The starting design is an antibody Fv modelled against a ricin B lectin domain-containing protein from the Agaricineae fungi. Its heavy-chain loops provide most of the contact, with the light chain meeting the target alongside CDR-H3.

Starting design: VH: QVQLVQSGAEVKKPGASVKVSCKAFGYTLIVASIHWVRQAPGQGLEWVGWIKPFSGFTNYAQKFQGRVTMTRDTSISTAYMELSRLRSDDTAVYYCARMILTILGMDIWGQGTMVTVSS VL: DIQMTQSPSSVSASVGDRVTIACRASESVSDFLNWYQQRPGKAPQLLIYAASRLQSGVPSRFSGSGSGTDFTLTINSLQPEDFATYYCQQDSSYPYTFGGGTKLEIK

Target: MAQIESNTRYIIRNKKAGTVIDLSGSDNHSVLGWNRHGGENQQWELIQENDGQWEFKNVATGKYLKFDGEAKDGEPLIASDEPYGWDIWPDEQDPSGVRICVHNTRQVVDLSDHGNPANGTPVTLWWGWQPGENQVWIFERV

Co-folded model of the target and the binder:
Amino acid sequence: MAQIESNTRYIIRNKKAGTVIDLSGSDNHSVLGWNRHGGENQQWELIQENDGQWEFKNVATGKYLKFDGEAKDGEPLIASDEPYGWDIWPDEQDPSGVRICVHNTRQVVDLSDHGNPANGTPVTLWWGWQPGENQVWIFERV
Amino acid sequence: QVQLVQSGAEVKKPGASVKVSCKAFGYTLIVASIHWVRQAPGQGLEWVGWIKPFSGFTNYAQKFQGRVTMTRDTSISTAYMELSRLRSDDTAVYYCARMILTILGMDIWGQGTMVTVSS
Amino acid sequence: DIQMTQSPSSVSASVGDRVTIACRASESVSDFLNWYQQRPGKAPQLLIYAASRLQSGVPSRFSGSGSGTDFTLTINSLQPEDFATYYCQQDSSYPYTFGGGTKLEIK
């Protein structure tokens, strides 16, 4: 089962691609799938809010995982100075991984292009589906 | 086969409390939220609240705030709803139902637990 | 709270008829609208989720349509087992709320 603790640092690996959620060091804004190297831009501090939602704070920059505008398919994830609360749901088929969801929606964090393992693949929102392994994330404690 | 099985009918006096259990079979409890919905005799459906068994966090309809507590024990795949300070208008069938992310509808319901509050 | 208004409150129809049940939300719920069937003495069963998506195992004579505030459940070619009460329910915002129900009686 997934075990996620508040105020703890994780590298977040895509179940399908094996790449990790990476805040681009070149612009400190774009959120991409990238081969794991363990740098602080690939480390996220999970902070649980009083309502049970989770903030994802990038260790390198102190910026939070977020998106602009409305939650819709294809909306790119970005890093923001404003905190943002996400829902976390264990995956139905593999509860050792989780889906990271926009609160009270079917929109989840998705490694785009069906989980393309190439460096620089955008991380976006997409409607959650089964098996959807490119939408399943494994949290690895740093 | 996925199912939710609830504890048996209860008869209570006004002012008492009741705790209804809801045991999950055929799926892992933490992957879904558990909703509680009640139905007074001859009446429609009323949402009481939910629990997310993964985190233990809850959301209650304002009408029940301060009187309802939802809990779970993941080791035995069971969710609970406790309603305190019972009154006669709490007489109802209480259902648990699961909601999974990819549907966001209550796709599996328990059989219901009749709670009768009478003096 | 979002109020859900169903109409009609009851309907009588014959086997083979097409029946339409309406549900109106007091404010937009986007497509966060579910339909349930409840047979007498039984727990509700999910028919339609996300306004129009048919739940697994539900006969294709059931369909849902609408978005925002106005929604419709349609039963094509009504069958004897469709005698039940039908509820709409929004899951857009808390508290989740149900319509008052529509009782369908078969002539």

Binder residues carry the prefix H: or L: for the heavy or light chain, and target residues have none. Numbering runs sequentially along each chain.

CDR-H1 lies along the stretch from W89 to P95, while CDR-H2 forms a salt bridge with D87 and reaches the loop around D51. CDR-H3 contacts W89, W129 and residues between R99 and R106. The light chain meets N104, T105, R106 and W127. All structures and binding changes here are computational predictions, not measurements.

What happens with L:Y94E, which replaces a CDR-L3 tyrosine that hydrogen-bonds to N104? The change is predicted to strengthen binding, and this design becomes the parent, the best so far and the base for further changes. Glutamate keeps a hydrogen bond to N104. Its carboxylate may be a better partner for the asparagine amide, though the contacts alone do not explain the gain.

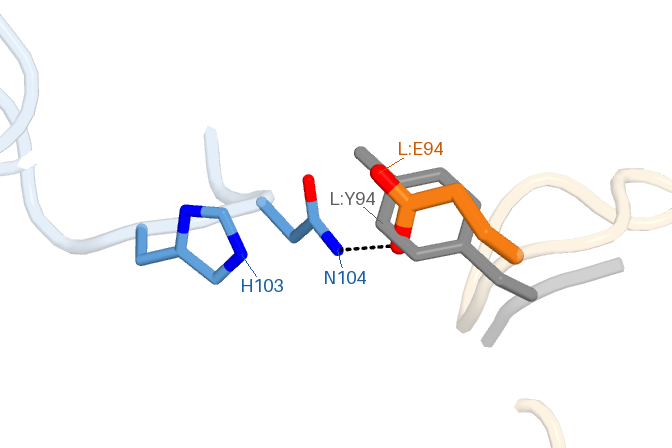
L:Y94E beside H103 and N104, with the old side chain in gray, the new one in orange and target residues in blue. Throughout, dashed lines are the polar contacts of just the one model drawn; a bond that most other predictions lack is treated as absent in the text.

How does the design respond to H:F57N, at a CDR-H2 phenylalanine resting against Q48, N50, D51 and G52? The modelled interaction gets weaker, so the parent stays. Asparagine only grazes Q48, D51 and G52. Although this patch is polar, it seems to gain more from a broad ring lying across it than from a small amide.

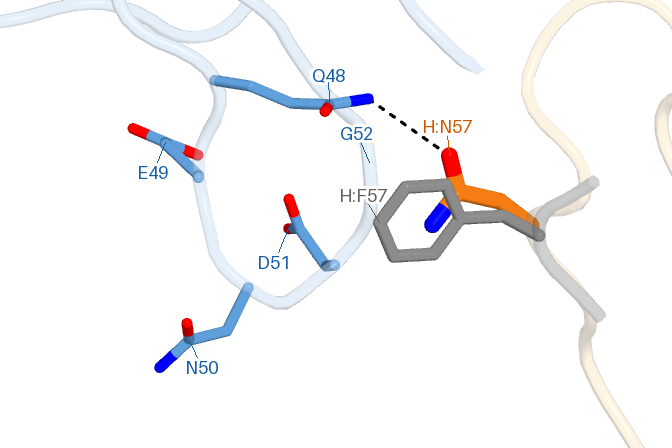
H:F57N with the target stretch from Q48 to G52.

What does L:F32Y do, adding a hydroxyl to the CDR-L1 ring that sits against T105 in the parent? Predicted binding is much stronger, and the change is carried forward. Tyrosine contacts both T105 and R106 and hydrogen-bonds to the R106 backbone. Elsewhere, H:V31 picks up D91 and H:T102 picks up G128. The likely advantage is that the ring keeps its packing while the hydroxyl anchors it to the target's main chain.

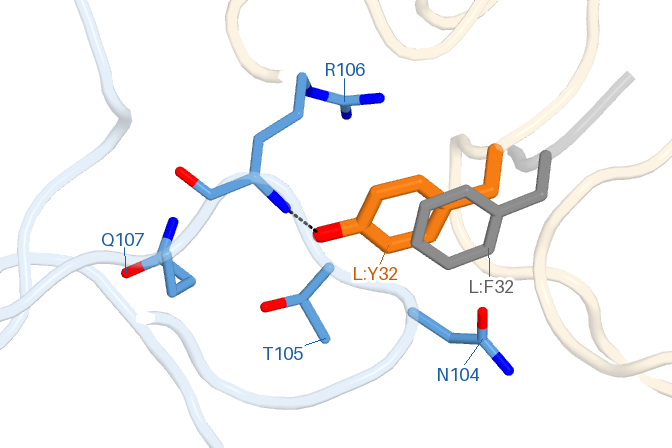
L:F32Y with N104, T105, R106 and Q107.

In CDR-H3, H:T102 leans on G128 and W129, so what follows from H:T102N? This is predicted to weaken binding sharply, and the threonine stays. Asparagine contacts W89 instead, and the binder sits differently: H:K52 trades its D87 salt bridge for contacts with I88 and W89, while H:F57 loses Q48 and G52. The longer amide may fit poorly here, with effects that spread into CDR-H2.

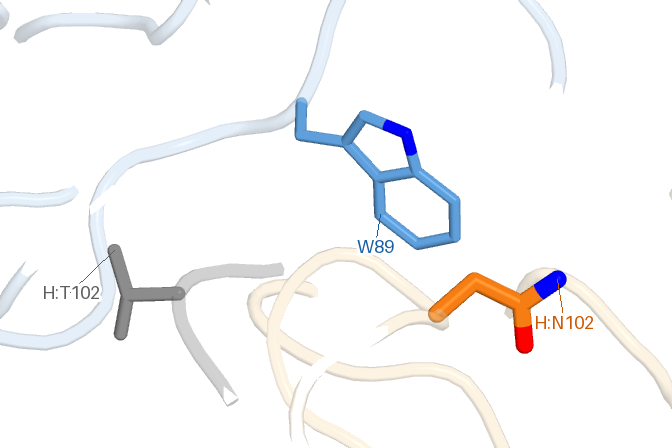
H:T102N near W89, with the old binder overlaid on the new pose.

What about H:I100V, which shortens a CDR-H3 isoleucine that only brushes W89 and E92? Predicted binding is essentially unchanged, and the parent is kept. Valine makes the same faint contacts, suggesting that the extra carbon of isoleucine contributes little to the interface.

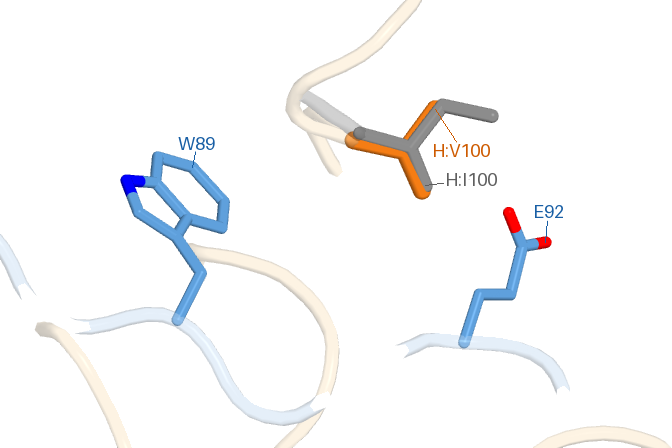
H:I100V beside W89 and E92.

How does H:F54M fare, replacing the CDR-H2 ring that lies against A2 and P90? The modelled interaction weakens, and the change is dropped. Methionine keeps P90 but loses A2. The salt bridge from H:K52 to D87 also goes, as does some H:V31 packing, although new contacts include a salt bridge from H:R98 to E92. A flexible chain may support this edge less well than a rigid ring.

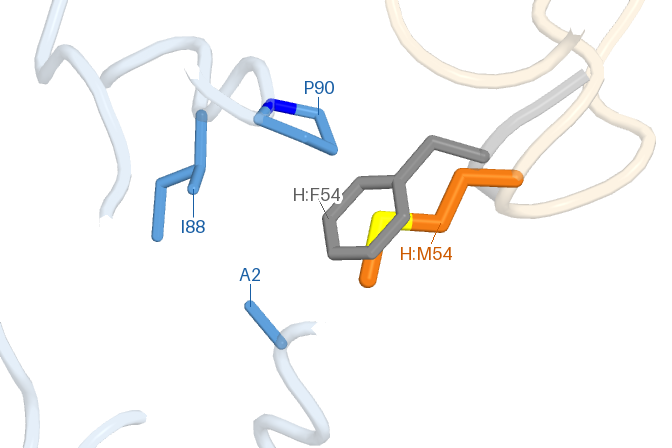
H:F54M with A2, I88 and P90.

And H:F54V, which puts a branched side chain in place of that same ring against A2 and P90? Predicted binding is weaker here too, so phenylalanine remains. Valine touches M1 and P90, with no contact changes elsewhere. Taken with methionine, this suggests that hydrophobicity is not enough and that the ring's size or flat shape matters.

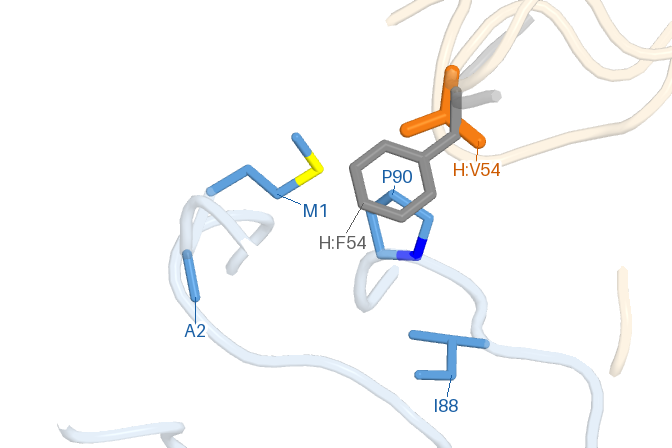
H:F54V with M1, A2, I88 and P90.

What comes of H:V31K, at a CDR-H1 valine nestled against D91, E92 and P95? The modelled interaction gets far weaker, and the parent stands. Lysine lies against E92 and hydrogen-bonds to its backbone, but forms no salt bridge with either acidic residue. H:I30 also loses P90, and H:T102 loses G128 and W129. A compact fit probably matters more here than complementary charge.

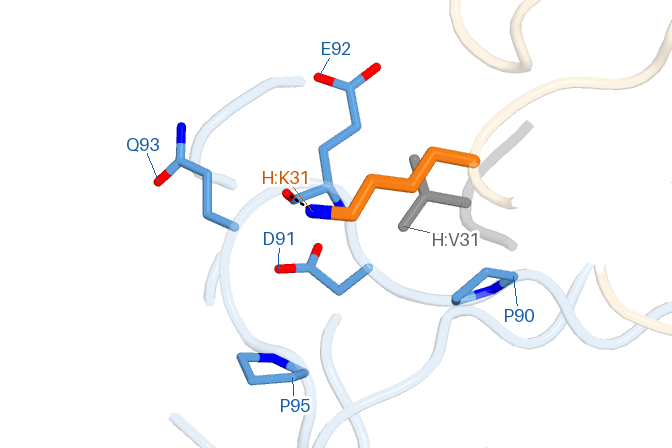
H:V31K with P90, D91, E92, Q93 and P95.

What is the effect of H:L104R, where a CDR-H3 leucine rests on T105 and R106? Predicted binding is stronger, making this design the new parent. Arginine retains both contacts and extends to the target's N104. Its longer reach probably lets it cover more of the loop, despite placing a positive charge near R106.

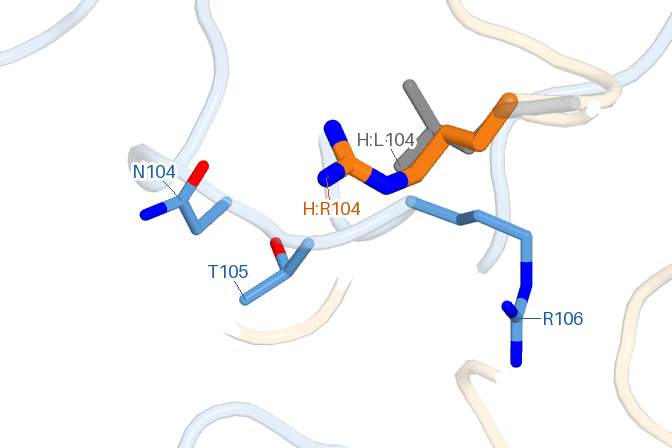
H:L104R beside the target's N104, T105 and R106.

H:K52 forms the CDR-H2 salt bridge with D87, so where does H:K52N lead? It is predicted to weaken binding and is not kept. Asparagine settles against W89, as do H:W50 and H:P53, while H:L101 loses its contact with that tryptophan. The rearranged packing apparently cannot make up for the lost charge pair.

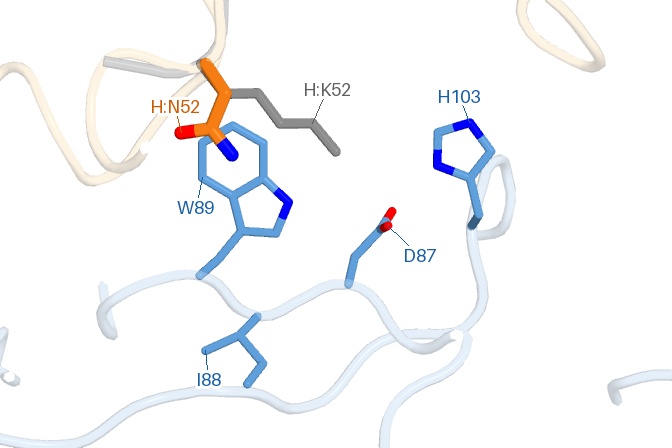
H:K52N with D87, I88, W89 and H103.

How does H:L101T play out, at a CDR-H3 leucine tucked among W89, R99, C101 and V108? The modelled interaction gets weaker, leaving the parent in place. Threonine makes only glancing contact with W89, C101, T105, R106 and V108. It is probably too short and too polar to fill this largely hydrophobic spot.

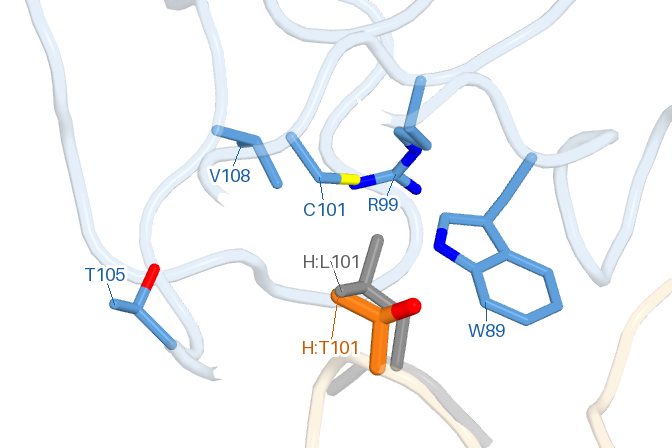
H:L101T with W89, R99, C101, T105 and V108.

What happens with L:D91T, at a CDR-L3 aspartate that just skims N104? Predicted binding is weaker, so aspartate stays. Threonine touches N104 just as lightly, while H:K52 gains contact with W89 and H:V31 loses P95. The local contacts offer no clear explanation, though the aspartate might help through its charge or by shaping the binder's loops.

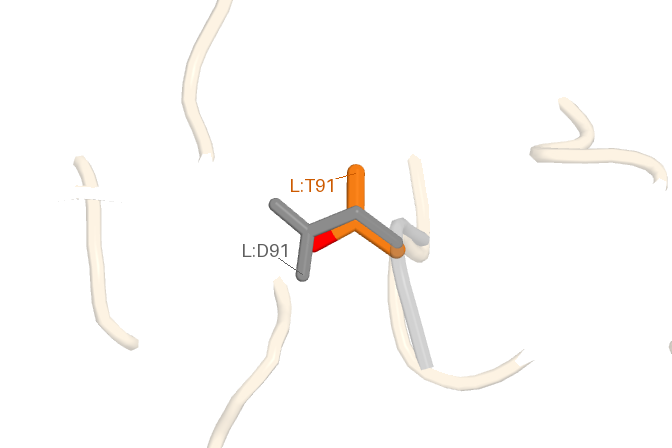
L:D91T, with no target residue close enough to be drawn.

What does H:R104N do to a parent whose arginine spans the target's N104, T105 and R106? It is predicted to weaken binding greatly, and arginine is retained. Asparagine holds on to R106 alone, although H:K52 gains W89 and H:T102 gains Q130. Across arginine, leucine and asparagine, the predictions follow how much of this loop the side chain covers, which points to reach as the useful property.

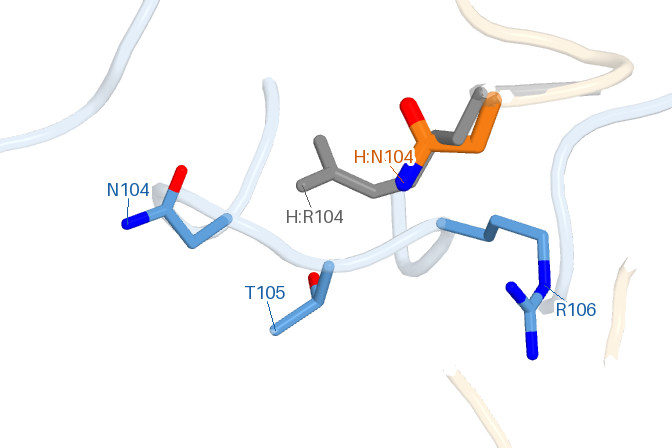
H:R104N beside the target's N104, T105 and R106.

What about H:T102S, which removes a methyl group from the threonine against G128 and W129? The modelled interaction stays about as strong, and the parent is unchanged. The old packing gives way to a backbone hydrogen bond with W127, while H:I100 sits closer against E92 and H:V31 loses P95. These gains and losses may balance. Since serine also gives up G128 and W129, the earlier asparagine result more likely reflects the wider rearrangement than that loss alone.

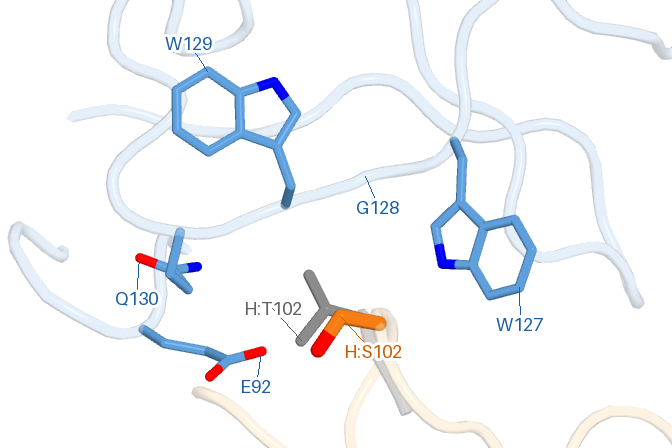
H:T102S with E92, W127, G128, W129 and Q130.

The best design overall is L:Y94E + L:F32Y + H:L104R, and its predicted binding is much stronger than that of the starting design.

Final design: VH: QVQLVQSGAEVKKPGASVKVSCKAFGYTLIVASIHWVRQAPGQGLEWVGWIKPFSGFTNYAQKFQGRVTMTRDTSISTAYMELSRLRSDDTAVYYCARMILTIRGMDIWGQGTMVTVSS VL: DIQMTQSPSSVSASVGDRVTIACRASESVSDYLNWYQQRPGKAPQLLIYAASRLQSGVPSRFSGSGSGTDFTLTINSLQPEDFATYYCQQDSSEPYTFGGGTKLEIK

Its interface is modelled with confidence, and all three changes meet the target loop from H103 to R106. L:E94 hydrogen-bonds to H103 and N104, L:Y32 hydrogen-bonds to the R106 backbone, and H:R104 lies along N104 to R106. Unchanged residues join in, with L:D31 forming a salt bridge to R106, and L:S92 and L:Y96 hydrogen-bonding to N104.

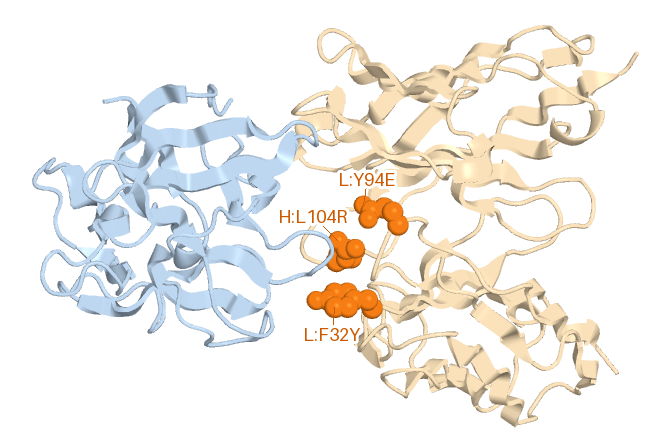
The whole final complex, with the target in pale blue, the binder in pale orange and side chains that differ from the start as orange spheres.

For this target, the predictions favor a binder that covers the H103 to R106 loop with both packing and hydrogen bonds: tyrosine at L:32, glutamate at L:94 and a long side chain such as arginine at H:104. Across the rest of the site, they favor a compact valine at H:31, a hydrophobic leucine at H:101 beside W89, aromatic rings at H:54 and H:57, and a lysine at H:52 to pair with D87. Aspartate is preferred to threonine at L:91, for reasons that remain unclear.

There is some freedom at H:100, which accepts isoleucine or valine, and at H:102, which accepts threonine or serine. The predictions argue against asparagine at H:102, against lysine at H:31 despite its acidic neighbours, and against swapping the large packing side chains for small polar ones, even where the target's surface is itself polar.